The surface of desulfoferrodoxin considered here poses a problem of mixed chemistry. It is built from loops in which acidic side chains lie among histidines, exposed backbone and a little aliphatic surface. A binder must cover this patch while compensating the polar groups it removes from water. The binder is a nanobody (VHH), numbered sequentially along its chain, as is the target. All structures and outcomes below come from a structural model and are plausible predictions that no experiment has checked.

Target sequence: MSNEQKFFICEHCGNIIGMIEDAGVPVVCCGKKMTELVANTTDGAQEKHVPVVEVKDNLVYVSVGNVPHPMVEEHFIMWVYLRTNQGGQRKSLTPGSEPKVVFALTEDEEVIEVFEYCNIHGLWKTVL

Starting nanobody: DVQLVESGGGLVQPGGSLRLSCAASESISGIPNMAWYRQGPGEQRELVAVILRSGLLYYADSVKGRFTISRDNAKNMVYLLMSNLRPEDTAVYYCNRLNLGPWGQGTQVTVSS

Predicted starting complex, target first:
Amino acid sequence: MSNEQKFFICEHCGNIIGMIEDAGVPVVCCGKKMTELVANTTDGAQEKHVPVVEVKDNLVYVSVGNVPHPMVEEHFIMWVYLRTNQGGQRKSLTPGSEPKVVFALTEDEEVIEVFEYCNIHGLWKTVL
Amino acid sequence: DVQLVESGGGLVQPGGSLRLSCAASESISGIPNMAWYRQGPGEQRELVAVILRSGLLYYADSVKGRFTISRDNAKNMVYLLMSNLRPEDTAVYYCNRLNLGPWGQGTQVTVSS
């Protein structure tokens, strides 16, 4: 039933996982059920957090966001995740870099959605 | 879940100072980030300050230079020292684990001219 990509975080230690195969059993970390990260629900600025996605030929250009997000050690985009009809790709970002990534697609691969995770403002996404 | 209880709010004049306290029901030494939020009358809750696991600090632009967040892991306490308070700082202040877990009742800060 689910072709949805879900991410979870431990409220205690901060571990983040992405679900690959969902058997319907909650994941436990630090003695507690992990909390699902729900995209686009925090108080962050939409113009800085909603990913901007441009597909040209086989390349997917992602900028976070329409207004460039800060990339300093205390406040930055940690990673970007691309979900396609064939799977997913994730690229990490570090403070000091631009809030941008490029992904490559293979034949018949189509972008469904792009997520980004801000260390302060949580999970955000764009659906294509 | 970790219970967080805010205190230290009150009525102050513009330019005044307050120190807010957040008492945690469990150890916070392993918790990566602790934060303060505020919600003014008729407004949405907004992030004010974060203290990261590394010790790095994040502040909203509206409070930079005036507010200081700190944590005392041994006492399971998080603090927000507010200085040079302005009427626009009037709000209910909440501590939270960076938008994770339950919210407490908060503590009212009123800055009246």

At the outset, the nanobody's CDR1 lies against the target's His12, Cys13 and Gly14, and its CDR3 meets the target's Ile9 and Glu11. CDR2 covers the target's Glu73, Glu74, His75 and Ile120. Each design modifies the working design, the best found up to that point, and is compared with it.

## Design 1: L52D+L56H

The L52D+L56H variant is predicted to bind the target far worse, and the working design is unchanged. In CDR2, Leu52 originally rests on the target's Glu74, and Leu56 on Glu73 and Glu74. The variant cannot be placed on the target with confidence. An aspartate beside two glutamates would invite repulsion, although its effect cannot be separated from that of the histidine.

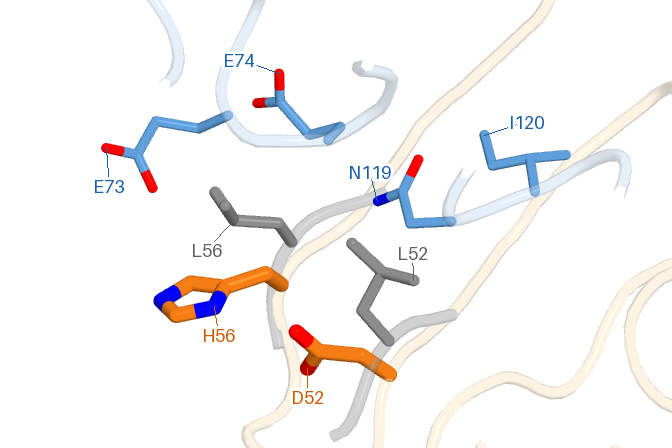
L52D+L56H near the target's Glu73 and Glu74, with old side chains gray, new ones orange and target residues blue. Each close-up shows one of several predicted models, with close polar atoms joined by dashes; the text follows the consensus of the predictions, so the two can differ.

## Design 2: P32S

For the P32S variant, the interface is predicted to bind better, and this becomes the working design. Pro32 of CDR1 lies against the target's Cys13 and Gly14, whereas Ser32 forms a backbone-to-backbone hydrogen bond with the target's His12. Proline lacks an amide hydrogen and restricts the chain, so serine plausibly helps the loop pair with the target's backbone.

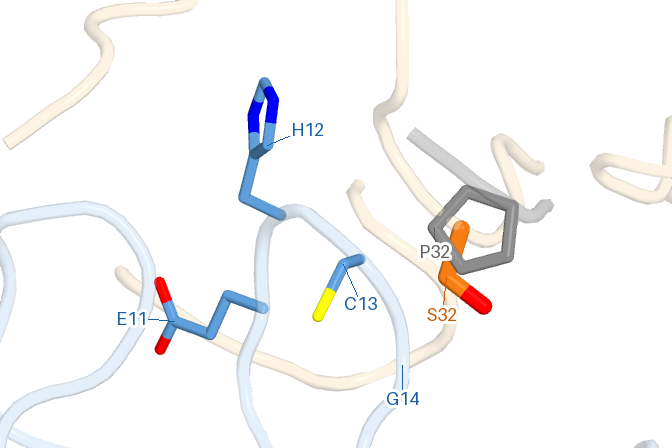
P32S beside the target's His12, Cys13 and Gly14.

## Design 3: R97D+L100V

Relative to the working design, R97D+L100V is expected to make the nanobody a much poorer binder, and it is discarded. In CDR3, Arg97 forms a salt bridge with the target's Glu11, while Leu100 contacts the target's Ile9 and Glu11. No reliable binding geometry emerges for the variant. Aspartate would set like charges against each other, and the shorter valine may add to the loss.

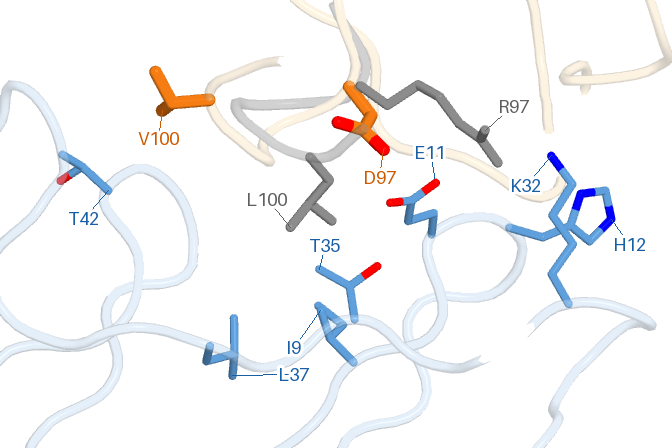
R97D+L100V, superposed on the earlier pose, near the target's Ile9, Glu11 and His12.

## Design 4: S27T+G30Y

Introduced into the working design, S27T+G30Y leaves predicted binding essentially unaltered and is not retained. Neither CDR1 position makes a persistent contact with the target before or after. Even a tyrosine ring appears to add little where it finds no partner.

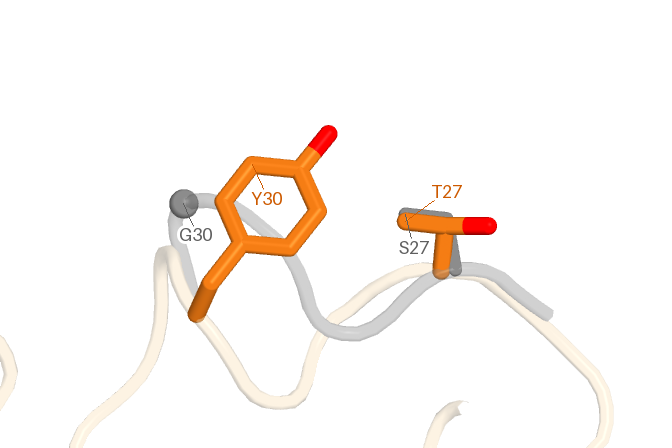
S27T+G30Y, with the old binder superposed on the new pose and no target residue near enough to draw.

## Design 5: L56M+L100Q

The L56M+L100Q variant is predicted to bind worse, so both leucines stay. Met56 preserves the CDR2 contacts with the target's Glu73 and Glu74, but Gln100 in CDR3 touches the target's Glu11 without reaching Ile9. The nanobody also loses the backbone hydrogen bond from Gly101 to Glu11 and a salt bridge from Glu26 to the target's Lys32. These losses may outweigh a new hydrogen bond from its Asn99 to the backbone of the target's Ile120.

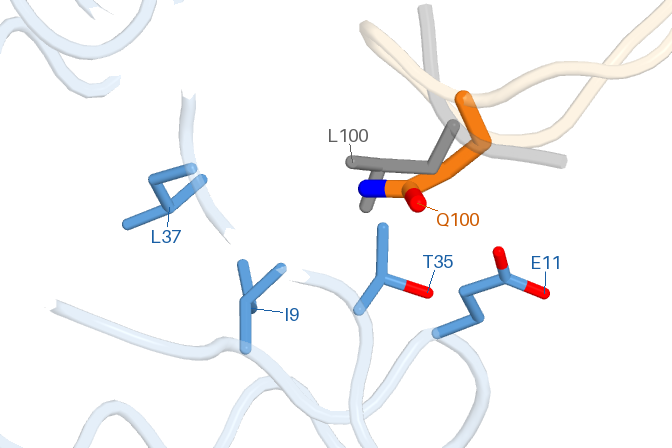
L100Q near the target's Ile9, Glu11, Thr35 and Leu37.

## Design 6: R97F+L100G

With R97F+L100G, the modelled interface binds better, and both CDR3 changes are carried forward. Phe97 gives up the arginine's salt bridge to the target's Glu11 and instead lies against both Glu11 and His12. Gly100 only grazes Glu11 and no longer meets the target's Ile9. Elsewhere, the nanobody's Ser32 settles against His12 and its Asn99 hydrogen-bonds to the backbone of the target's Ile120, while its Glu26 loses the salt bridge to the target's Lys32.

An exposed salt bridge often yields little once desolvation is paid for, so an aromatic face may be worth more here. Glycine may also let the loop adjust. The gain can be assigned only to the pair.

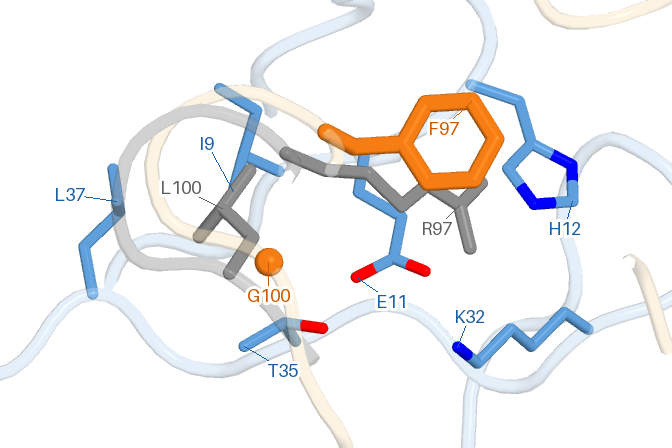
R97F+L100G near the target's Ile9, Glu11 and His12.

## Design 7: L98M+N99R

Compared with the working design, L98M+N99R yields a far weaker predicted binder and is set aside. Met98 keeps this CDR3 position against the target's Ile120. Arg99, however, contacts the target's Leu37 in place of the asparagine's hydrogen bond to the Ile120 backbone. The nanobody's Ile28 and Phe97 also leave the target's His12, although its Ile31 moves in. A long side chain at position 99 may disturb the seating of both loops.

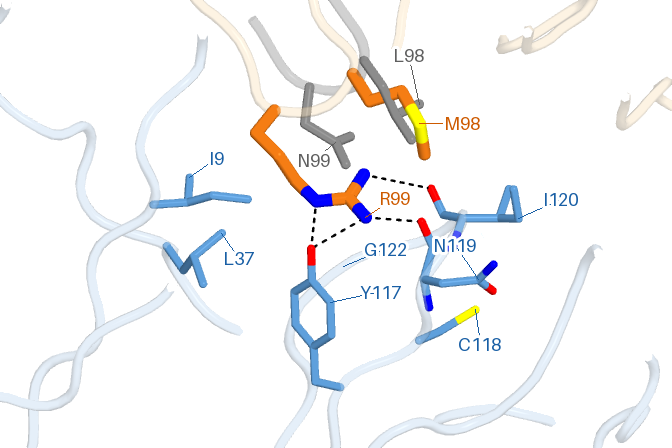
L98M+N99R near the target's Leu37, Asn119 and Ile120.

## Design 8: R53N+L98T

Placed in the working design, R53N+L98T sharply impairs computed binding and is dropped. Arg53 of CDR2 hydrogen-bonds to the backbone of the target's Cys13, and Leu98 of CDR3 rests on the target's Ile120. Neither replacement holds a stable contact, probably for lack of reach. The pose shifts, and the nanobody's Ile28, Ser32 and Phe97 stop packing against the target's His12. New contacts from CDR1 to the target's His12 and Lys32 apparently do not compensate.

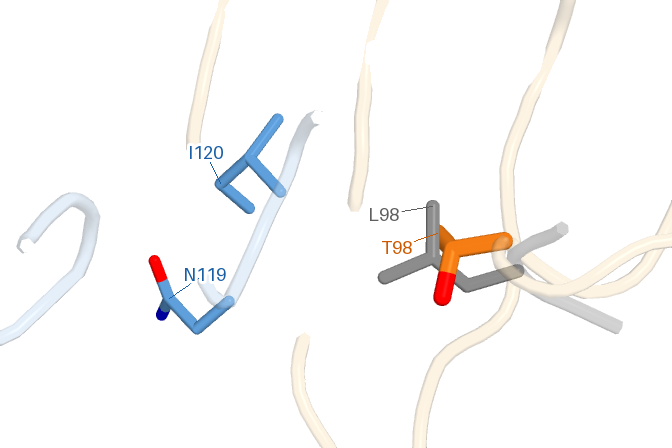
L98T beside the target's Asn119 and Ile120.

## Design 9: Y58F+G100D

The Y58F+G100D variant is expected to bind much worse and is not adopted. Tyr58 of CDR2 lies against the target's His75 and Ile120, and Gly100 of CDR3 sits close to the target's Glu11. The model finds no dependable pose for the variant. A carboxylate near Glu11 is a plausible cause, but loss of the tyrosine hydroxyl cannot be excluded.

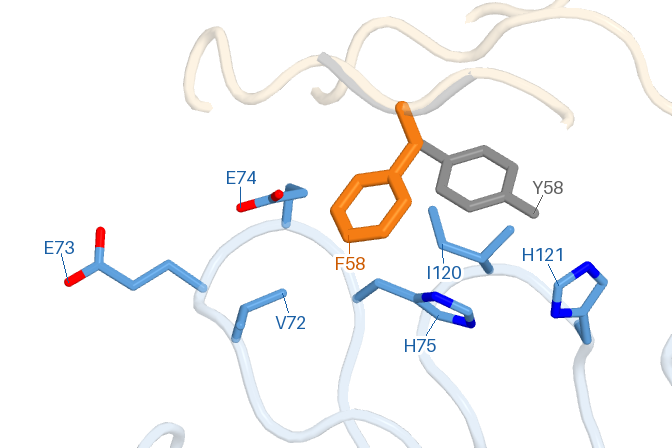
Y58F, superposed on the earlier pose, near the target's His75, Ile120 and His121.

## Design 10: R53V+F97K

For R53V+F97K, the interface is predicted to bind far less well, and the working design stands. Valine at CDR2 position 53 cannot replace the arginine's hydrogen bond to the backbone of the target's Cys13. Lys97 in CDR3 still touches the target's Glu11, but forms no salt bridge and loses the phenylalanine's contact with His12. Either loss could matter, and a positive charge near Glu11 does not rescue the pair.

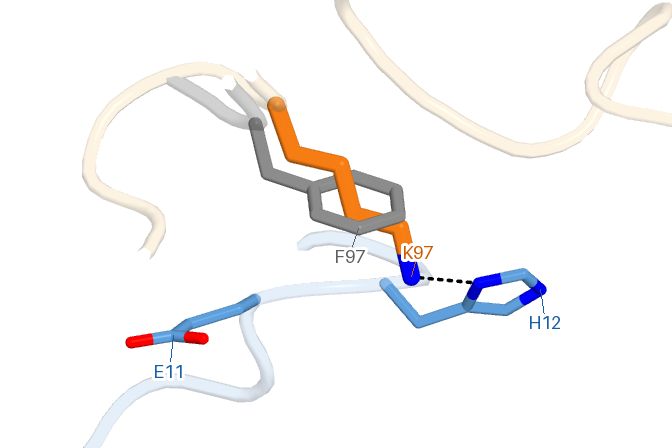
F97K beside the target's Glu11 and His12.

## Design 11: Y58Q+L98W

Against the working design, Y58Q+L98W gives a much poorer binder in the model and is discarded. Tyr58 of CDR2 and Leu98 of CDR3 both contact the target's Ile120, with Tyr58 also covering His75. The variant has no well-defined placement. Removing one ring while adding a larger one elsewhere may spoil the fit around Ile120.

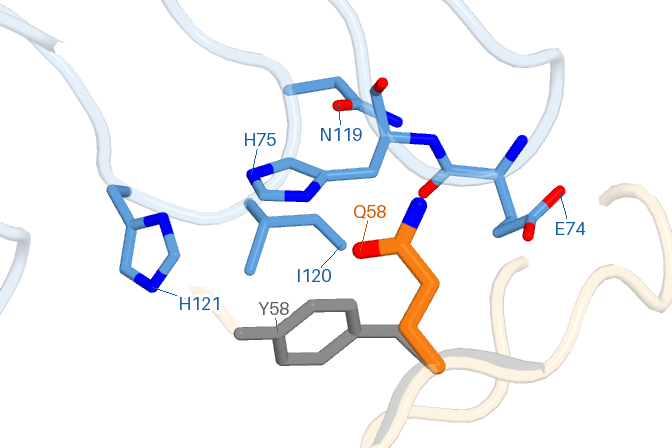
Y58Q, superposed on the earlier pose, near the target's His75 and Ile120.

## Design 12: L56V+G100L

Added to the working design, L56V+G100L reduces predicted binding and is not kept. Val56 maintains the CDR2 contacts with the target's Glu73 and Glu74, and Leu100 in CDR3 now rests on the target's Glu11 and Thr35. However, the nanobody's Leu52 loses the target's Glu74, its Phe97 loses His12, and its Gly101 loses the backbone hydrogen bond to Glu11. The added bulk may displace neighbouring residues, though the valine could share responsibility.

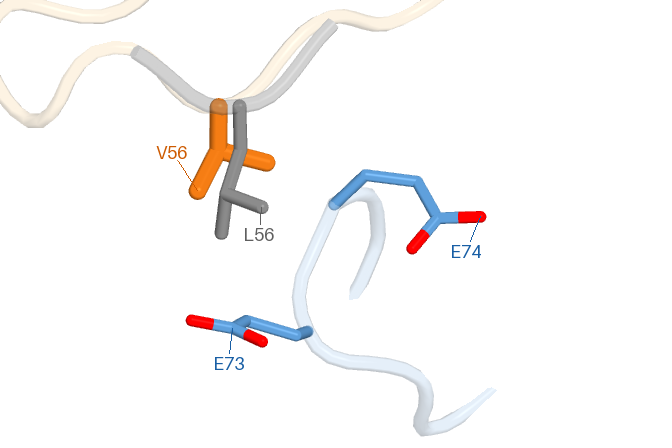
L56V beside the target's Glu73 and Glu74.

## Design 13: V50Y

The V50Y variant is computed to bind the target far worse, so valine remains. Val50 of CDR2 sits against the target's Ile120, and this change alone leaves the complex without a credible pose. The space suited to a compact aliphatic group is probably too small for a phenol ring.

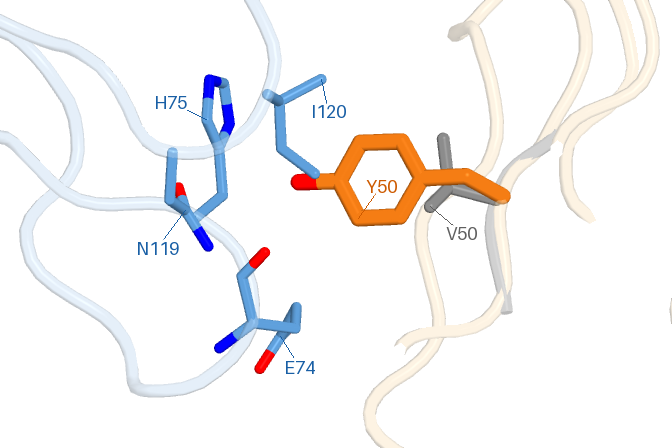
V50Y, superposed on the earlier pose, near the target's His75, Asn119 and Ile120.

## Design 14: S32L+L56I

With S32L+L56I, the interface is expected to bind worse, and neither change is retained. Leu32 of CDR1 still contacts the target's His12 but lacks the serine's hydrogen bond to its backbone. Ile56 of CDR2 stays on the target's Glu73 and Glu74. The nanobody's Ile28 and Phe97 lose His12 and its Leu52 loses Glu74, while its Ile31 gains His12 and its Asn99 gains the target's Ile9. Leu52 also loses its contact in the design containing L56V, which hints that β-branching at position 56 unsettles it.

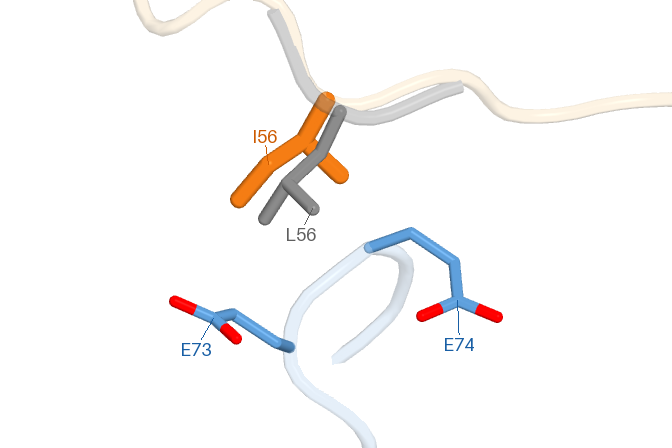
L56I beside the target's Glu73 and Glu74.

## Design 15: L52A

Relative to the working design, L52A makes the nanobody a poorer predicted binder, and leucine is kept. Alanine at this CDR2 position no longer reaches the target's Glu74. In CDR3, Leu98 and Asn99 also lose their contacts with the target's Ile120. Because the change is made alone, it suggests that Leu52 helps seat the wider interface.

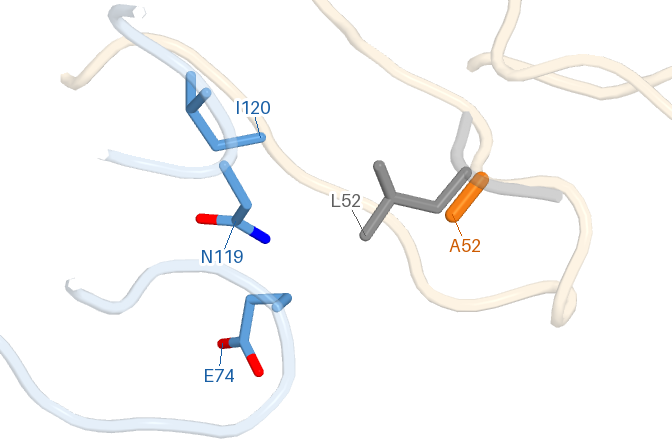
L52A near the target's Glu74, Asn119 and Ile120.

## Design 16: L57F

Introduced into the working design, L57F has no appreciable effect on modelled binding and is not carried forward. Both side chains at this CDR2 position merely brush the target's Glu74. The neighbouring Tyr58 gains packing and a hydrogen bond with the target's His121, and the contacts do not explain why this brings no benefit.

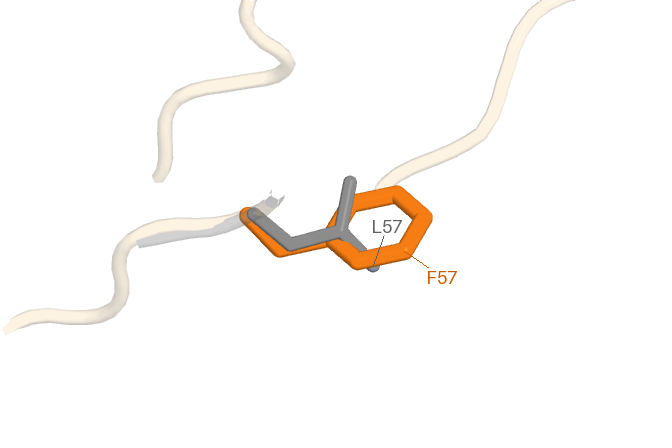
L57F, with no target residue near enough to draw.

## Requirements of the site

The best design is Design 6, which carries P32S+R97F+L100G. It is predicted to bind far better than the starting nanobody, although its interface is modelled with only moderate confidence.

Final nanobody: DVQLVESGGGLVQPGGSLRLSCAASESISGISNMAWYRQGPGEQRELVAVILRSGLLYYADSVKGRFTISRDNAKNMVYLLMSNLRPEDTAVYYCNFLNGGPWGQGTQVTVSS

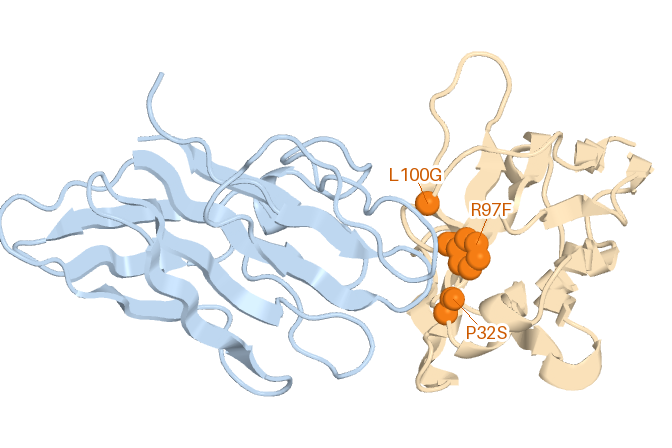
The final complex, with the target pale blue, the binder pale orange and the side chains that differ from the start as orange spheres.

The predictions favor a binder that combines close packing with hydrogen bonds to the target's backbone. Around the target's Glu11 and His12, they favor a small polar residue at binder position 32 and an aromatic ring at 97 paired with glycine at 100, with Ile28 also against His12. The binder's long Arg53 and shorter Asn99 reach the backbones of the target's Cys13 and Ile120, respectively. The target's Ile120 is best covered by a compact valine at binder position 50, leucine at 98 and tyrosine at 58. Despite their charge, the target's Glu73 and Glu74 are best met by leucines at 52 and 56, presumably through their methylene groups.

The predictions disfavor a bulky ring at binder position 50 and truncation at 52. Less certainly, since the evidence comes from paired changes, they disfavor aspartate at 52, 97 or 100, near the target's glutamates, and replacements that forfeit the backbone hydrogen bonds. Larger side chains at the peripheral positions 27, 30 and 57 offer no predicted gain.